Side-chain changes in a minibinder against a Fusobacterium helix-turn-helix protein

The target is the helix-turn-helix type 11 domain-containing protein from Fusobacterium.

Target sequence: MVSTNSEIILSEIDGAKKKNIEIIEKLKELNITKQNSKKLIELFKSKEKVSCASLANYLDISERTANRLLLKLEENNLAISDLVKINRGRPKKLYKFSF

Starting minibinder sequence: SLSEKEYEKLVKKVAKELDKKYPDPEDLLNSEGLPRNVYNTADEMLSKYFGEEEKQKAIAAASETYFTMMMYKMLDEQ

A model of the two together, with the target as the first chain:
Amino acid sequence: MVSTNSEIILSEIDGAKKKNIEIIEKLKELNITKQNSKKLIELFKSKEKVSCASLANYLDISERTANRLLLKLEENNLAISDLVKINRGRPKKLYKFSF
Amino acid sequence: SLSEKEYEKLVKKVAKELDKKYPDPEDLLNSEGLPRNVYNTADEMLSKYFGEEEKQKAIAAASETYFTMMMYKMLDEQ
């Protein structure tokens, strides 16, 4: 029983290592700054969904720049967008990070 | 039993020991043995605090904390 549990956890640890490598490689390929990369990783760990506007505010960048970043992340399977009906208005586009 | 605060401190302590023993962020790329080393170190340190099921959860948490520290090192080296 103990060896079975240790094998499951070892597999999870190995998977986490490989995923961290993939995330770093992709962030480097996209020329995302070190500061923004750290903030994006923090958002991923928080599991919070963001709008383009809230991301722009969080990173202290323009909404245009935030939109280009989100499109780059989506193109690289690091973010997924969804239309969410929050209020009685038009649906709001939210992003969650998938790394 | 440990409080949430004591648990968090213990997990961070294990992650810091992992960082001390295995400080090289290139090992994320190059060391196939790193997962076993991470597991063995965390298992040894956490065995006196938890039963088996809680220990395995704490090992996973400490491993994640350690890997986050290593990711930040790799980003800092750019």

All structures and binding outcomes described here are computed predictions, and none has been measured.

The first design makes S63W/Y72Q in binder helix 4, where S63 rests against target I13 and Y72 against target K38 and I41. The predicted hold on the target is looser. No reliable pose emerges; crowding by tryptophan or loss of the tyrosine ring could be responsible.

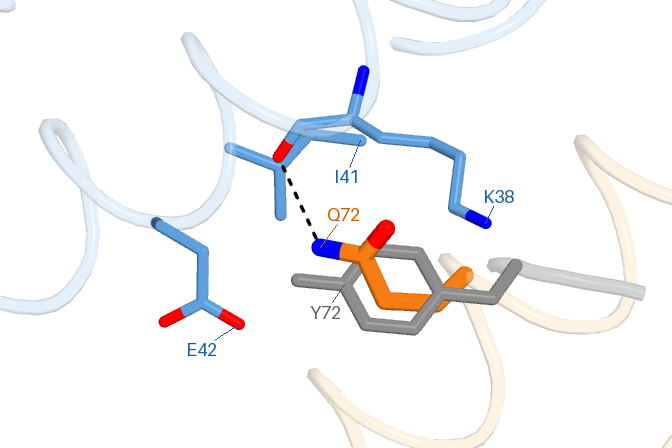
Y72Q near target K38, I41 and E42, with the old side chain gray, the new one orange and target residues blue. Dashes in these pictures mark polar contacts in a single prediction; the text goes by what most predictions agree on, which may be fewer bonds.

Again from the starting sequence, L75D/Q78D alters a helix 4 leucine touching target S37 and K38, and the terminal glutamine touching target K28. The computed effect on binding is strongly unfavorable. The binder cannot be placed with confidence, perhaps because a short, charged aspartate cannot replace leucine's nonpolar packing.

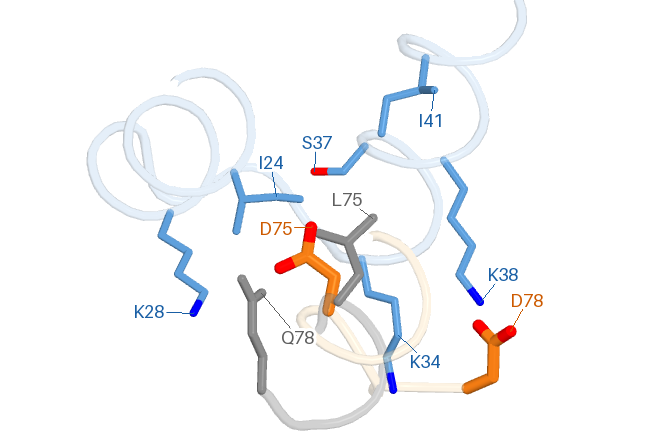
L75D/Q78D laid onto the earlier pose, near target K28, S37 and K38.

L29K replaces a helix 2 leucine that lies against target I21. Predicted binding is improved, and this becomes the best design so far. The lysine only grazes I21, and binder M74 loses target I24, so the contacts do not explain the gain. Positive charge may suit a position near target E25.

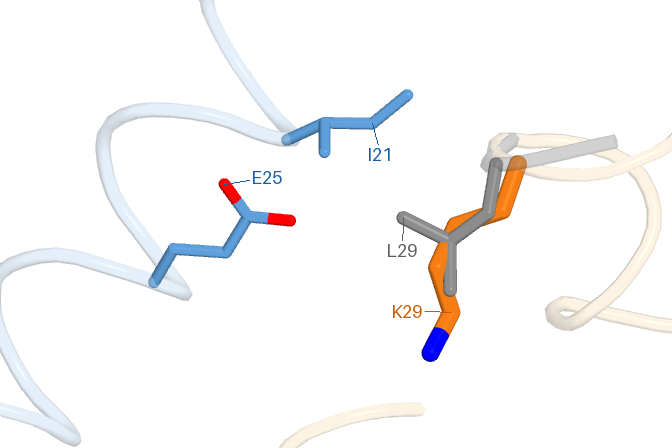
L29K beside target I21 and E25.

With K29 carried forward, L75Q changes the leucine that now meets target I24, S37 and K38. The prediction flags a large loss of affinity. No dependable pose remains. Since glutamine is uncharged and similar in size, the site probably needs leucine's hydrophobic character.

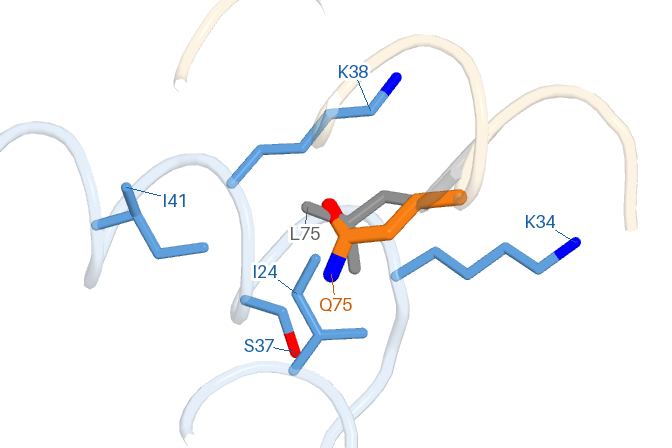
L75Q among target I24, S37, K38 and I41.

P35Y/L75E changes the same leucine together with a helix 3 proline that contacts target D14 and K17. The pair pushes predicted binding sharply downward. The complex is too uncertain to read, and although losing L75 could suffice, the tyrosine's share is unknown.

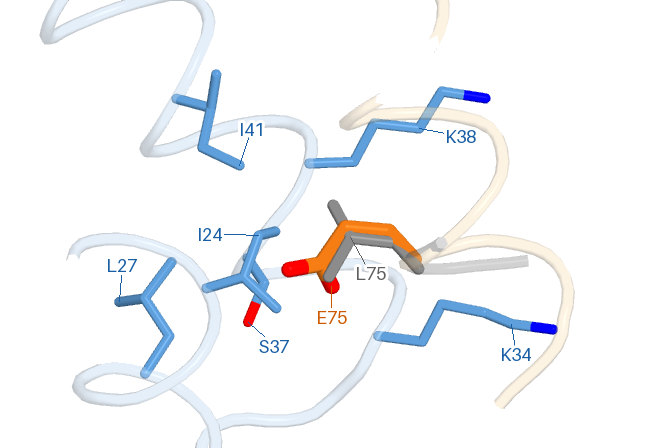
L75E laid onto the earlier pose, near target I24, S37 and K38.

P35V alters only the proline beside target D14 and K17. In this variant, the modelled interaction is roughly preserved, and the change is not kept. Valine retains both neighbors and adds target I13, while binder V38 loses I13 and binder L28 loses its backbone hydrogen bond to target K17. These shifts may cancel.

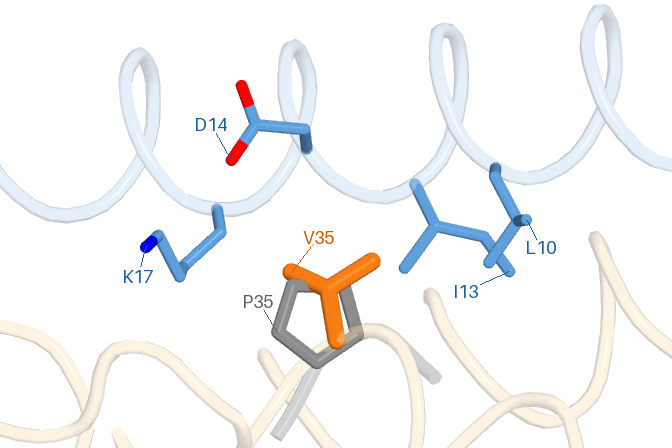
P35V beside target I13, D14 and K17.

L34A/S63A shortens a helix 3 leucine with no lasting target contact and the serine against target I13. The predicted hold is neither tighter nor looser, so neither change is retained. A63 still meets I13, suggesting that the hydroxyl is dispensable. Elsewhere, binder M74 regains target I24 and binder L28 loses target I21.

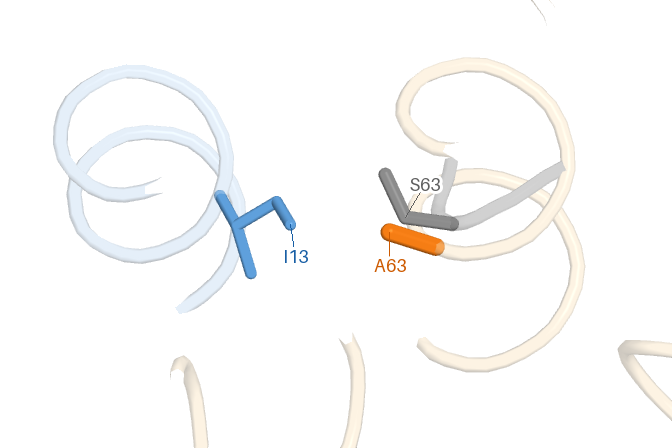
S63A beside target I13.

Q56R/F67I changes two helix 4 residues: Q56 touches target N5 and I9, and F67 covers target I13, A16 and K17. The computed effect on binding is about null, and the pair is set aside. R56 keeps I9 and forms a salt bridge with target E12, while I67 meets target A16 and N20. Losses elsewhere, including binder Y39's contact with target I13, may offset the new bridge.

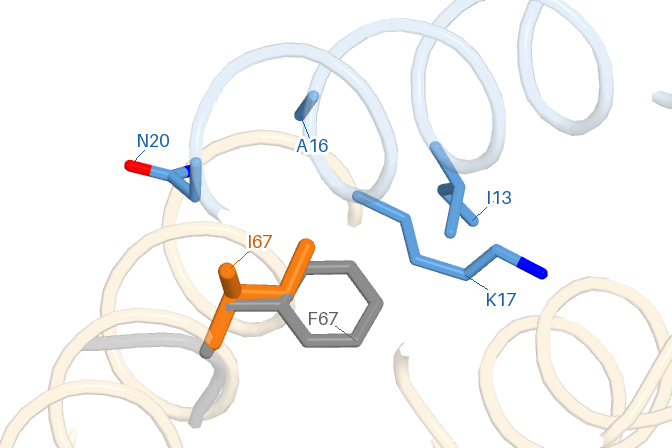
F67I near target I13, A16, K17 and N20.

D76V replaces a helix 4 aspartate that only brushes target K34 and K38. Predicted binding is severely impaired. Valine makes no persistent contact, and packing shifts as far away as binder helices 2 and 3. The aspartate plausibly attracts the two lysines, since opposite charges interact even without close packing.

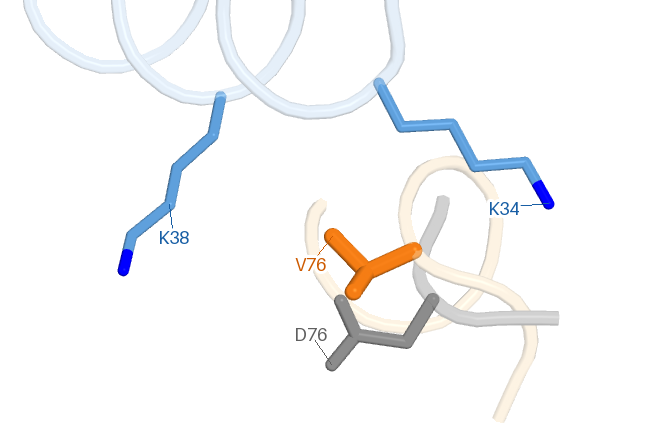
D76V near target K34 and K38.

F67M puts a flexible chain in place of the ring over target I13, A16 and K17. The prediction signals little change in affinity, and phenylalanine stays. Of those partners methionine keeps only K17, which suggests that the ring's broader coverage brings little net benefit.

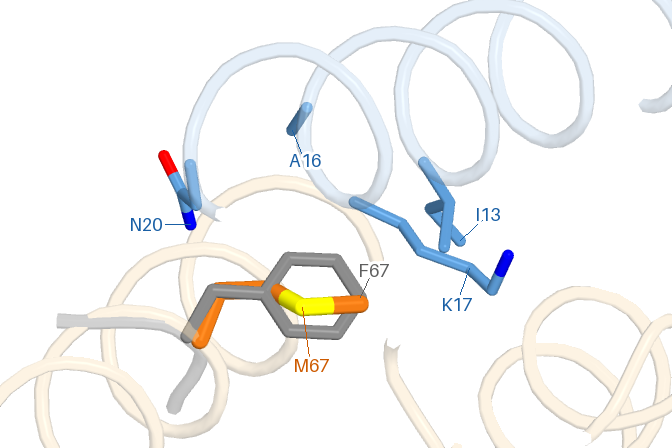
F67M near target I13, A16, K17 and N20.

D76Q/Q78Y alters the aspartate near target K34 and K38 and the glutamine on target K28. Together they push predicted binding downward. This happens although Q76 makes a backbone hydrogen bond to target K34 and Y78 spreads over target I24, K28 and K34. The added contact may fail to repay the lost negative charge.

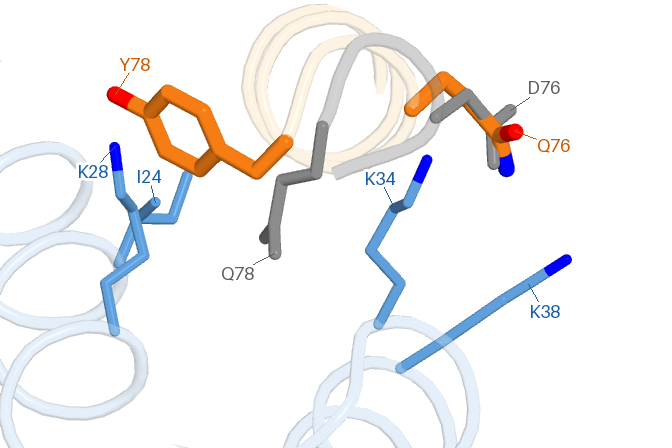
D76Q/Q78Y near target I24, K28, K34 and K38.

L28F/A60L enlarges two binder residues. L28, in helix 2, touches target I21 and has a backbone hydrogen bond to target K17; A60, in helix 4, scarcely reaches target I9 and E12. In this variant, the modelled interaction is strengthened, making it the best design so far. F28 keeps its predecessor's contacts and also leans on K17, L60 settles against I9 and E12, and binder M74 gains target I21 and I24. Both larger side chains probably fill spare room, though their contributions cannot be separated.

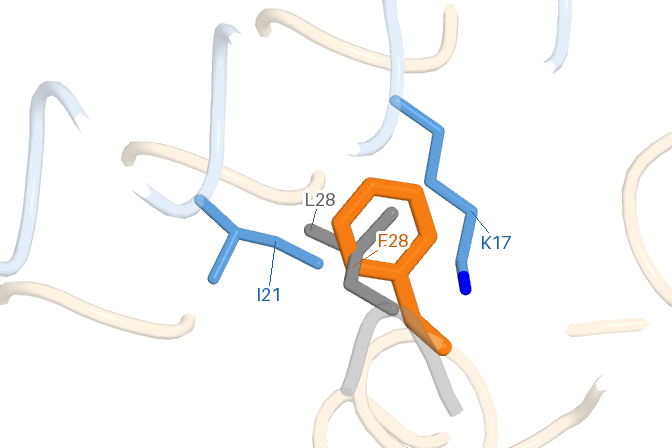
L28F beside target K17 and I21.

On that background, M71L/Q78D changes a helix 4 methionine nestled among target N20, I23, I24 and I41, and the glutamine on target K28. The predicted hold is looser. D78 forms a salt bridge with K28, but L71 misses I23 and I41, and binder E64 loses its salt bridge to target K45. Branched leucine may lack the reach this site needs.

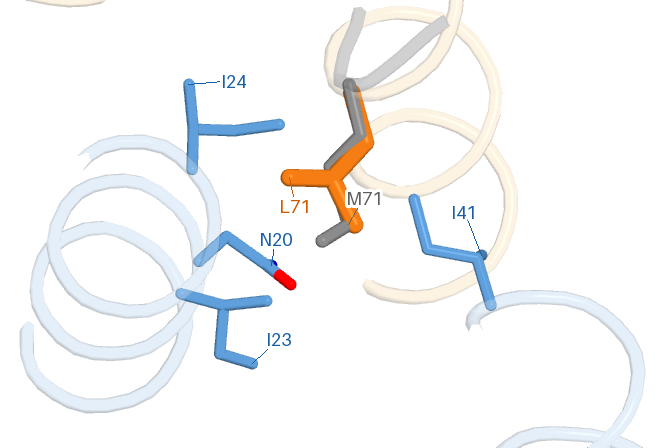
M71L among target N20, I23, I24 and I41.

K29D/P35F replaces the lysine skimming target K17 and I21 and the proline on target D14. The computed effect on binding is strongly unfavorable. With no trustworthy pose, the cause is unresolved: charge reversal at binder position 29 and a bulky ring at 35 are both plausible.

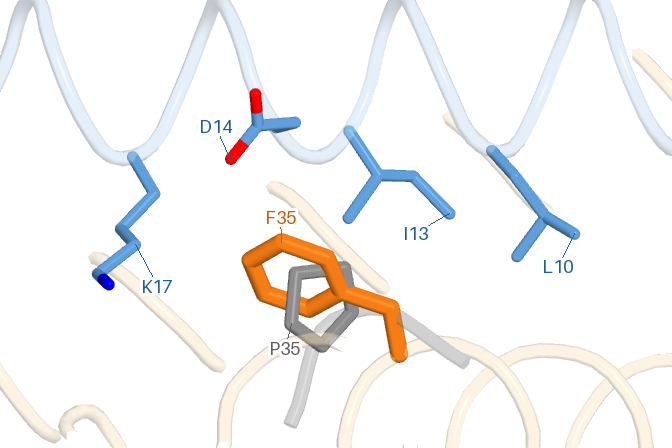
P35F near target L10, I13, D14 and K17.

L34A/L75P changes binder L34, lightly touching target K17, and L75, seated against target I24, S37 and K38. Predicted binding is greatly impaired. A34 still brushes K17, whereas P75 holds no stable contact. Proline probably both removes leucine's packing and disturbs the helix, as it lacks a backbone amide hydrogen.

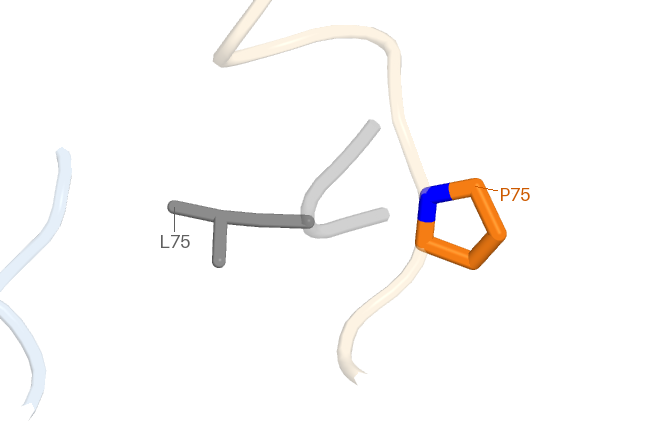
L75P, with the old binder laid onto the new pose and no target residue close enough to draw.

Y72K/L75Y changes the tyrosine on target K38 and I41 and the leucine on target I24, S37 and K38. The prediction flags a loss of affinity. Yet K72 forms a salt bridge with target E42, and Y75 extends to target L27, K28, K34 and I41. Binder F28 loses its backbone hydrogen bond to target K17, hinting that the new side chains are accommodated at a cost elsewhere.

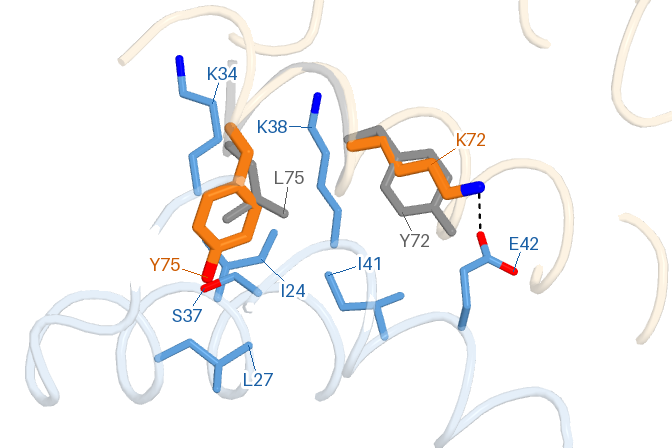
Y72K/L75Y near target I24, L27, K38, I41 and E42.

F67N/Q78D replaces the ring over target I13, A16 and K17 and the glutamine against target K28. The pair pushes predicted binding upward and is carried forward in the best design so far. N67 only skims target A16, K17 and N20, and D78 only brushes target K34, so packing does not explain the gain. An added negative charge near the target's lysines may help, but neither change is tested alone, and the other designs containing D78 fare worse, each having also lost binder L75 or M71.

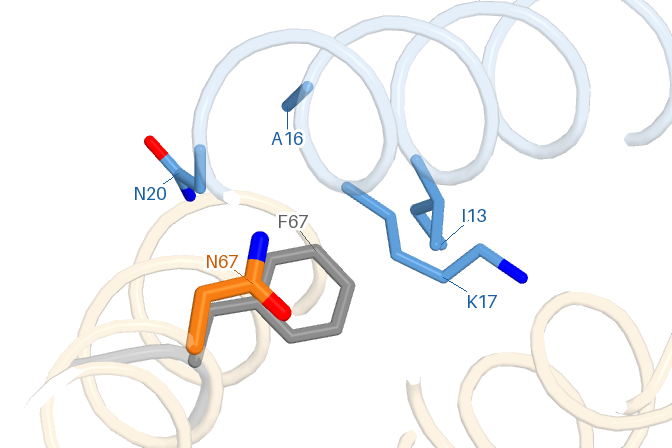
F67N near target I13, A16, K17 and N20.

E64L replaces a helix 4 glutamate lying against target K45. In this variant, the modelled interaction is weakened. Leucine just reaches target A16, binder T68 takes up contact with K45, and binder V38 loses target I13. Losing an acidic partner for the lysine is a likely cause.

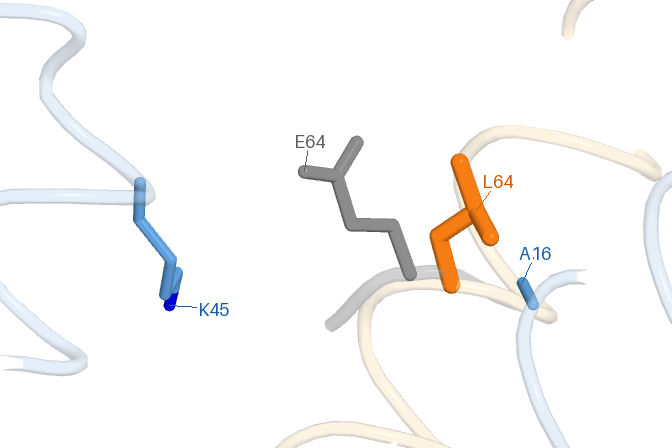
E64L near target A16 and K45.

V11I/K29A changes a helix 1 valine without sustained target contact and the lysine resting on target I21. The predicted hold is looser. Binder I11 remains out of steady contact, and A29 only grazes target K17 and I21. Loss of the lysine's length or charge seems the likelier cause, though an effect of V11I on the fold is not excluded.

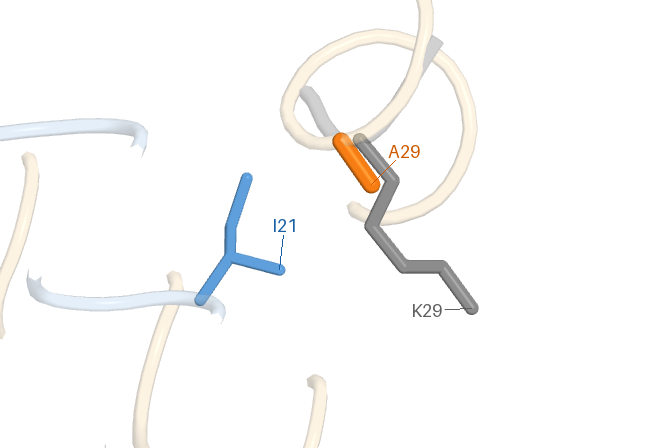
K29A beside target I21.

The best design overall carries L28F/L29K/A60L/F67N/Q78D. It is predicted to bind far better than the starting design, with a confidently modelled interface.

Final sequence: SLSEKEYEKLVKKVAKELDKKYPDPEDFKNSEGLPRNVYNTADEMLSKYFGEEEKQKAILAASETYNTMMMYKMLDED

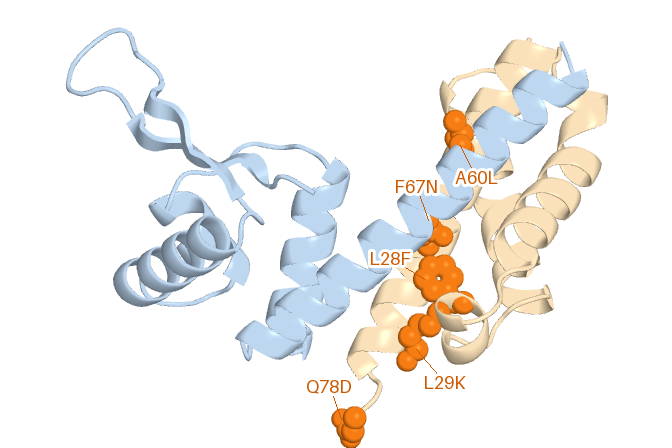
The final complex, with the target pale blue, the binder pale orange and side chains that differ from the start as orange spheres.

The predictions favor a binder that covers this target's helical, isoleucine-rich surface with well-fitted nonpolar side chains. The clearest preference is leucine at binder position 75, against target I24, S37, K38 and I41, as every design replacing it fares worse. Paired changes also support methionine at 71, reaching target I23 and I41, tyrosine at 72, phenylalanine at 28 against target K17 and I21, and leucine at 60 against target I9 and E12. Binder Y39 covers target S6, I9, L10 and I13, but is never varied.

Around this core, the predictions favor acidic residues at binder positions 76 and 64, facing target K38 and K45, and lysine at 29. Position 67 needs no aromatic ring, and asparagine there does well alongside aspartate at 78. They argue against polar residues or proline at 75, against removing the charge at 64 or 76 and, less certainly, against large rings at 35 or 63, where small side chains are tolerated. Extra contacts or a new salt bridge do not by themselves ensure better predicted binding.